# Side-chain swaps in a nanobody against a HicB-like antitoxin

Target, a HicB-like antitoxin domain-containing protein from Hyphomicrobiales: MKHFVGIVEKEPGSLWSIWFPDCPGCTTAAEDFETAVGQAKDALRLWVDAAADDGGAVILPRTLDQLRTDPAVLEALAQGHAAILVPLIQESGRSVRANISLDAGLLQSIDMAAKARGLTRSAFLASAAREKILAEV

Starting nanobody, numbered sequentially along the chain: EVQLVESGGGLVQPGGSLRLSCTASGMNIRKVTSGWYRQAPGNQRELAATINVLGTTKYADSVKGRFTISRDKNTVYLQMNSLKPEDTAVYYCHLELPLSPTTRDEYWGQGTQVTVSS

The target site spans a helical face from Q39 to D54, a loop from P24 to C26, and strand residues including E9, W19 and T27. Nothing here was measured: all structures and effects on binding are computed. Swaps are made in the binder, and each mutant is compared with the parent sequence, the best design so far.

## 1. N28L

Binder N28, in CDR1, hydrogen-bonds to the target's D54 and A50 backbone. With leucine there, predicted affinity decreases sharply. No reliable pose emerges, plausibly because a hydrocarbon side chain cannot supply those bonds.

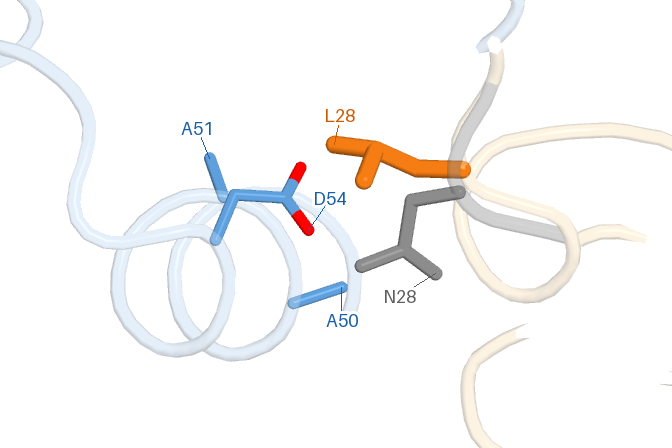
N28L overlaid on the parent's pose near target A50, A51 and D54, with the old side chain gray, the new one orange and target residues blue. Throughout, dashed lines are the polar contacts of just the one model drawn; the discussion ignores those that don't recur across predictions.

## 2. P98R

In CDR3, P98 rests against target T27. The arginine mutant scores above the parent and replaces it. R98 keeps that contact and gains a backbone-to-backbone hydrogen bond with target G25, which may outweigh losses elsewhere: binder V53 leaves target W47, and framework K73 loses its salt bridge to target D54.

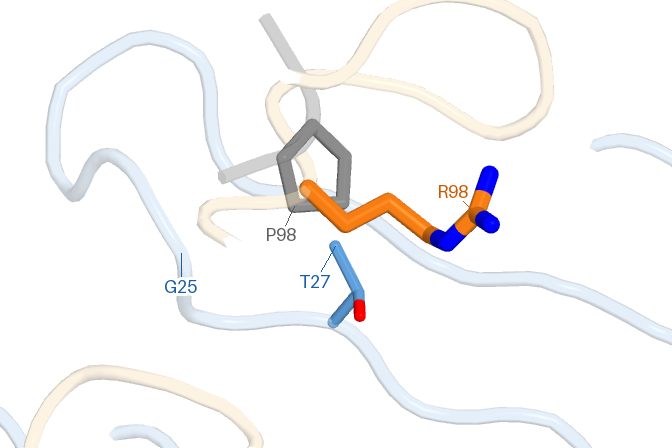
P98R beside target G25 and T27.

## 3. L54F and L97Y

Binder L54, in CDR2, lies on target Q39, D42 and A43, while CDR3's L97 touches target P24. Making both aromatic greatly reduces predicted binding. The complex cannot be modelled with confidence; either ring might be too bulky.

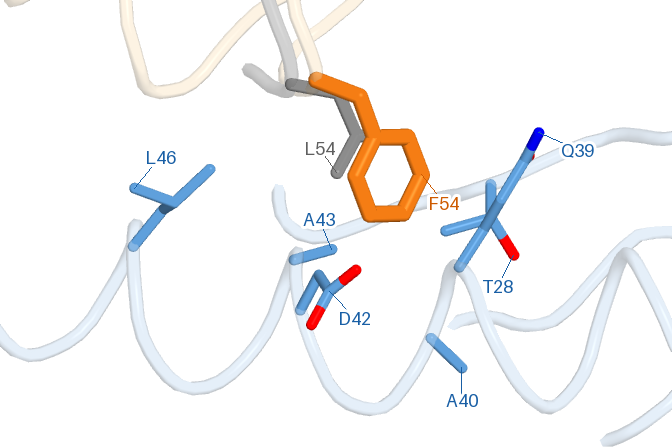
L54F among target Q39, D42, A43 and L46.

## 4. K31F and L97Y

K31, in CDR1, lies across target W47, A50 and A51 and forms a salt bridge with target D54. Its swap accompanies tyrosine in place of L97, the contact for target P24. This mutant scores far below the parent and has no dependable pose. Losing the charge could matter, but so could the tyrosine.

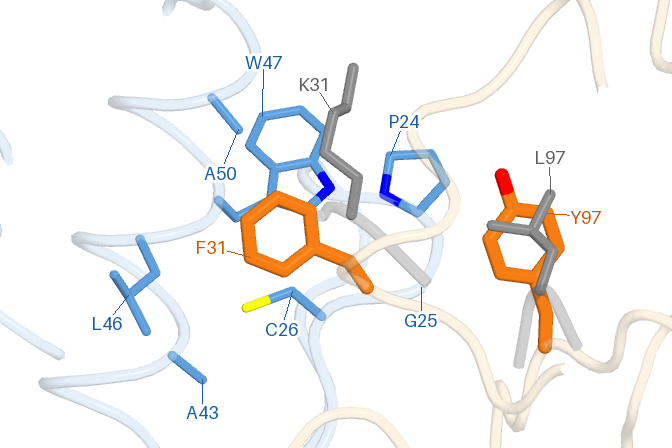
K31F and L97Y near target P24, G25, W47 and A50.

## 5. N28T and R98Y

Binder N28 bonds to target A50 and D54, and binder R98 meets target G25 and T27. Together the swaps are expected to hurt badly, leaving the pose uncertain. Threonine may be too short to replace asparagine, although its effect cannot be separated from tyrosine's.

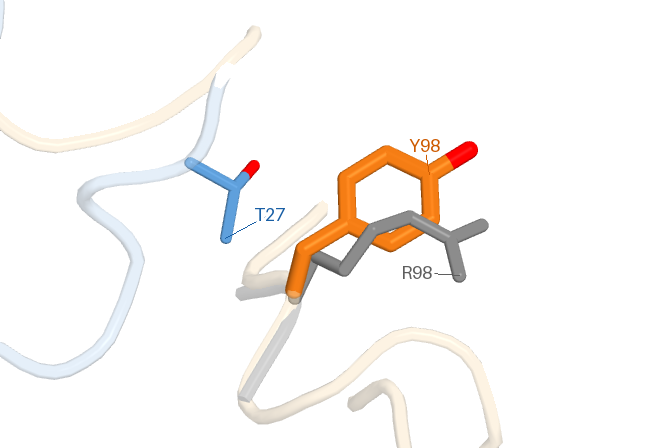
R98Y next to target T27.

## 6. K31I, L54M and R98Q

These swaps alter the binder's contacts with target W47 and D54 (K31), Q39 to A43 (L54), and G25 and T27 (R98). Predicted affinity falls steeply. Without a trustworthy pose no single cause stands out, though two positive charges are gone.

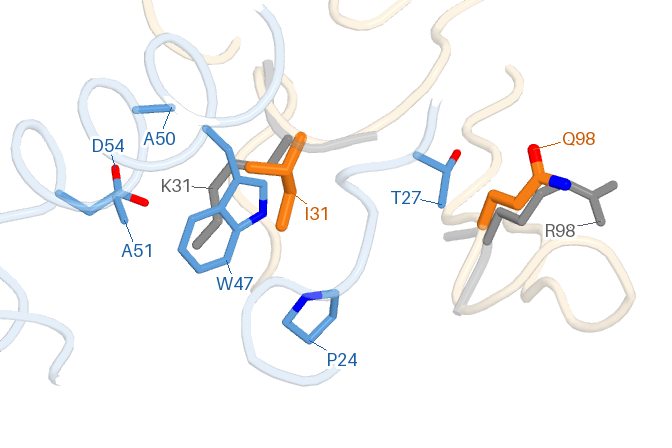
K31I and R98Q with target T27, W47 and D54.

## 7. K31W

Here only K31 changes, trading the partner of target W47 and D54 for tryptophan. Predicted binding is much reduced, and the model finds no convincing arrangement. A large neutral ring seems a poor substitute for a slender, charged chain.

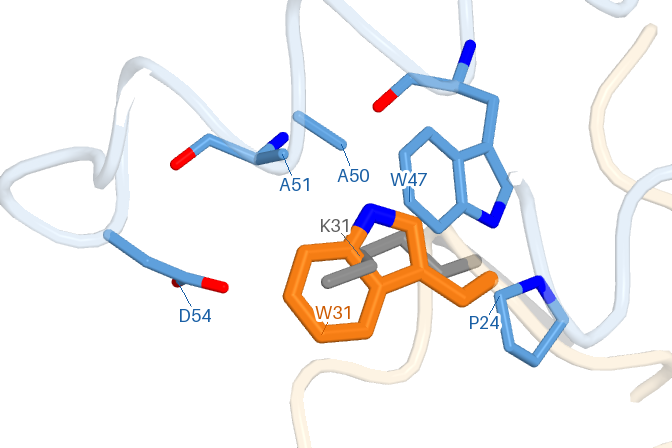
K31W overlaid on the parent's pose near target W47, A50 and D54.

## 8. L97F

L97, which touches target P24, becomes phenylalanine. The mutant scores below the parent. The ring contacts target G25 instead, while binder V53 and K73 recover the contacts lost in mutant 2. A rigid ring may fit this target loop less well than an aliphatic chain.

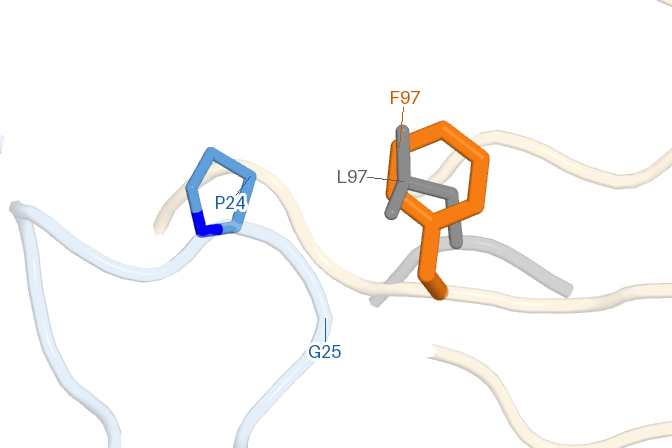
L97F beside target P24 and G25.

## 9. V53I and L97M

Binder V53, in CDR2, touches target A43, and L97 touches target P24. Predicted affinity increases, and this mutant becomes the parent. I53 now also reaches target C26 and L46, and M97 spans target P24 and G25, though binder R30 loses its salt bridge to target D53. Either swap may help by filling nonpolar space.

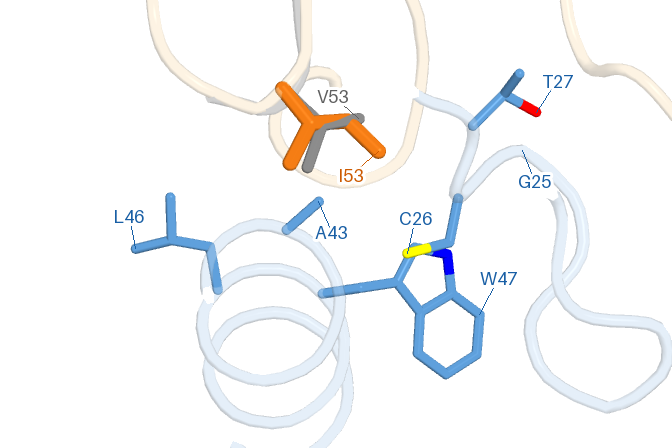
V53I among target C26, A43 and L46.

## 10. K31L

Leucine replaces K31, which packs on target W47, A50 and A51, bonds to W47 through its backbone and pairs with target D54. A large decrease in predicted affinity follows. L31 preserves the packing but neither polar link, and binder I53 slips off target L46. Nonpolar contact alone appears insufficient at position 31.

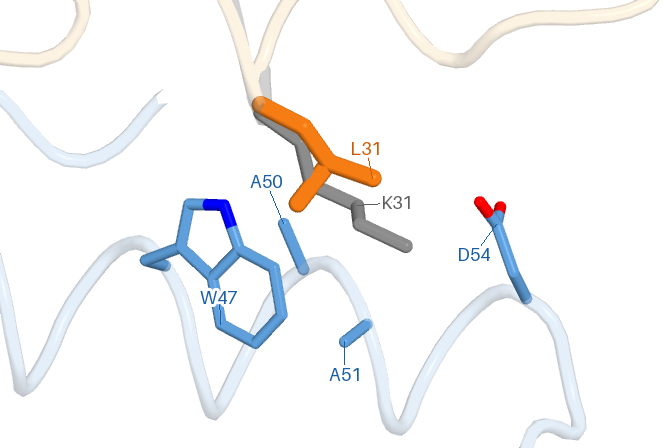
L31 from the K31L swap with target W47, A50, A51 and D54.

## 11. T33I, S100T and D105N

CDR3's S100 touches target A72, whereas T33 (CDR1) and D105 (CDR3) have no lasting target contact. Predicted binding is improved, and all three swaps are carried forward.

T100 lies on target W19, while I33 and N105 still make no steady contact. Binder L99 gains target P24, P101 gains target S17, and R98's backbone bonds to target T27. Meanwhile, I53 leaves target C26 and L46, and K31 loses its backbone bond. CDR3 may be better seated, but no one swap can be credited.

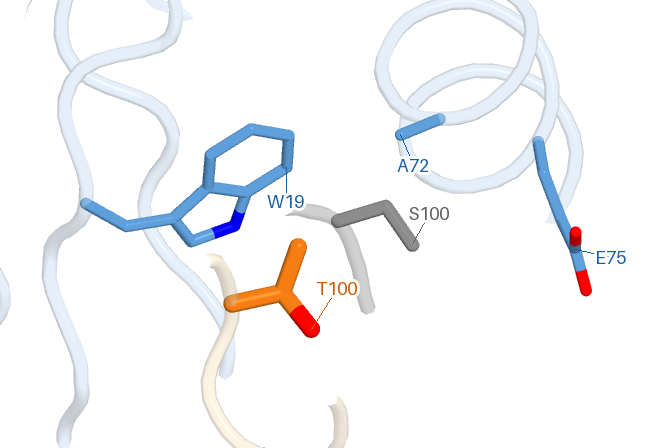
S100T near target W19, A72 and E75.

## 12. R30K and K58E

R30, in CDR1, only grazes target A50, and CDR2's K58 has no stable contact. Predicted binding is essentially unchanged, so the parent stays. Both new residues remain peripheral, which probably explains the tolerance, although binder K73 gains a hydrogen bond to the backbone of target D53.

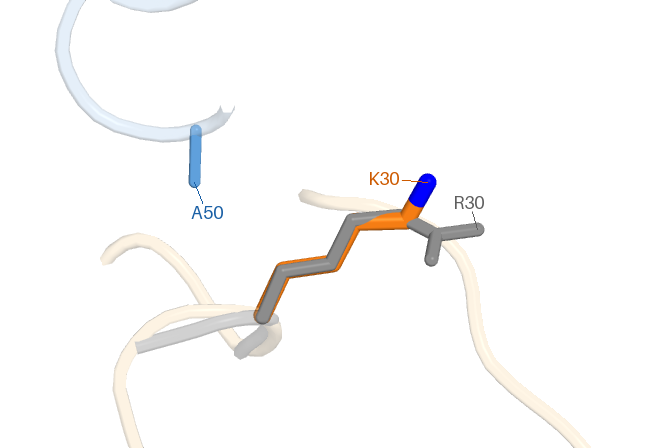
R30K near target A50.

## 13. N28K, R30L and K31P

In CDR1, N28 bonds to target A50 and D54, R30 brushes A50, and K31 covers target W47 and pairs with D54. The triple mutant scores far below the parent. K28 takes over the salt bridge, but L30 loses touch and P31 only skims target G25 and W47. Relocating the charge apparently cannot replace the original bonds and packing.

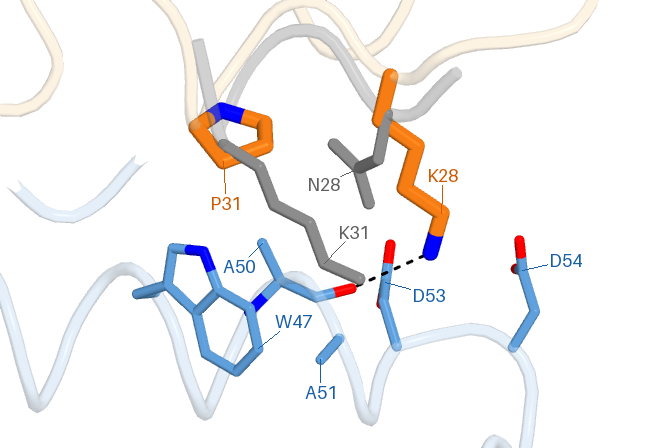
K31P and N28K with target W47, A50 and D54.

## 14. R98P and T102R

R98 bonds through its backbone to target T27, while CDR3's T102 has no persistent contact. The mutant scores about level with the parent, which is retained. R102 forms a salt bridge with target E9, and P98 packs on target G25 and T27 with a backbone bond to G25. That bond evidently does not require arginine, and the contacts do not explain why the new bridge brings no net gain.

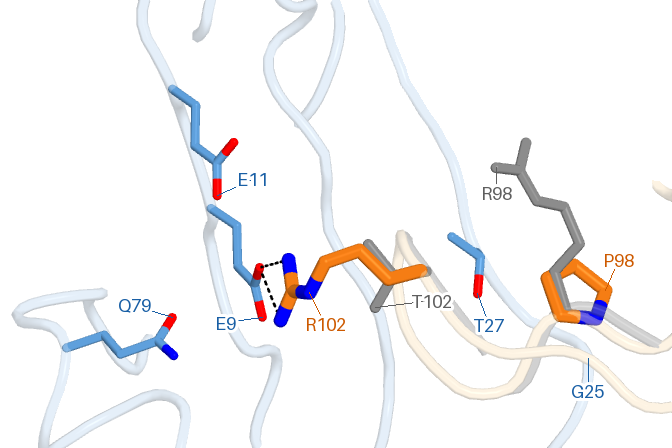
R98P and T102R with target E9, G25 and T27.

## 15. K31Y

Tyrosine takes the place of K31, on target W47, A50, A51 and D54. The swap is expected to hurt severely. Y31 keeps the packing and hydrogen-bonds to target D54, and binder R30 pairs with target D53, but binder N28 loses its bond to target A50. A neutral hydroxyl seems unable to stand in for lysine's charge.

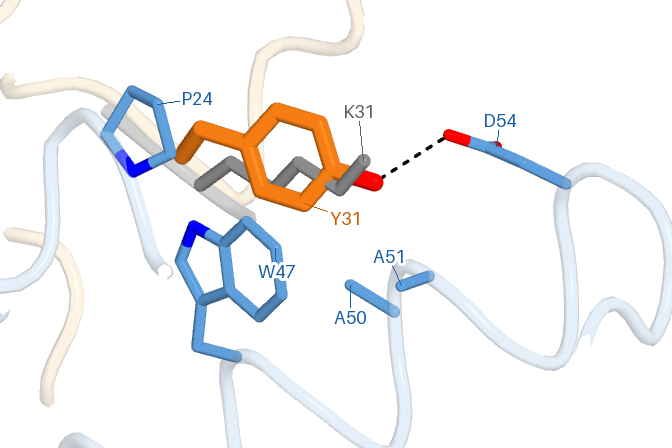
K31Y with target W47, A50, A51 and D54.

## 16. L99I and P101R

In CDR3, L99 touches target P24, and P101 sits on target E9, S17 and W19. Predicted affinity decreases, and the swaps are dropped. I99 holds its contact, while R101 forms salt bridges with target E9 and E11 but leaves S17 and W19. Binder R98 also loses its bond to target T27. Exposed salt bridges may be poor compensation for proline's packing and rigidity.

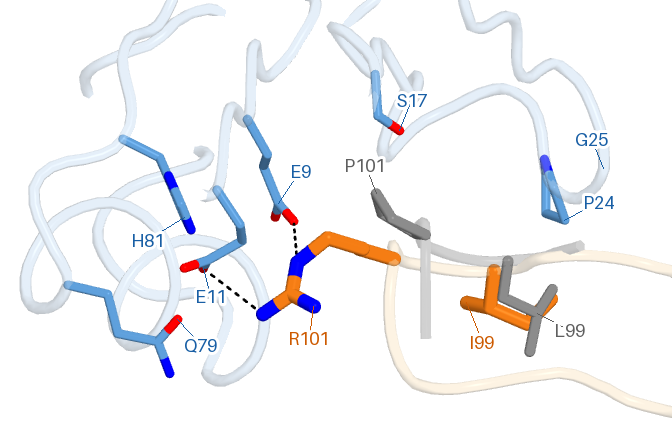
P101R and L99I near target E9, E11, S17 and P24.

## What this target wants

The best design is mutant 11, carrying T33I, V53I, L97M, P98R, S100T and D105N: EVQLVESGGGLVQPGGSLRLSCTASGMNIRKVISGWYRQAPGNQRELAATINILGTTKYADSVKGRFTISRDKNTVYLQMNSLKPEDTAVYYCHLEMRLTPTTRNEYWGQGTQVTVSS

It scores far above the starting nanobody, and its interface is predicted with confidence.

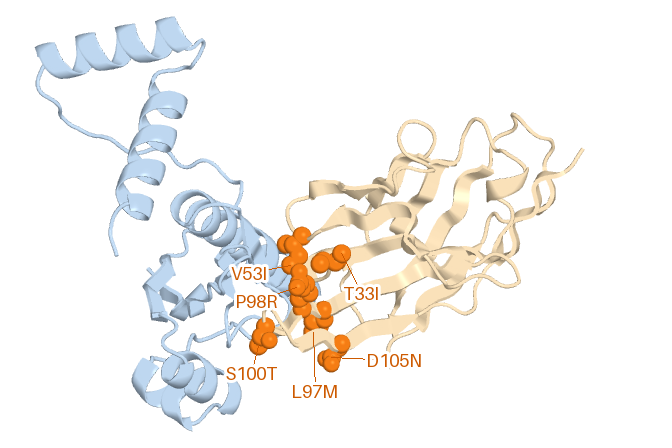
The final complex, with the target pale blue, the binder pale orange and side chains that differ from the start as orange spheres.

On the target's helical face, the predictions favor asparagine at binder position 28, bonding to target A50 and D54, and lysine at 31, combining packing on target W47 with a salt bridge to D54. Every mutant altering either scores far lower. Binder L54 covers target Q39, D42 and A43, though it is never varied alone.

In CDR3, they favor nonaromatic, nonpolar M97 and L99 against target P24, a backbone hydrogen bond from position 98, and compact T100 and P101 on target W19. They argue against uncharged residues at 31, aromatic rings at 97, and trading close packing for extra salt bridges.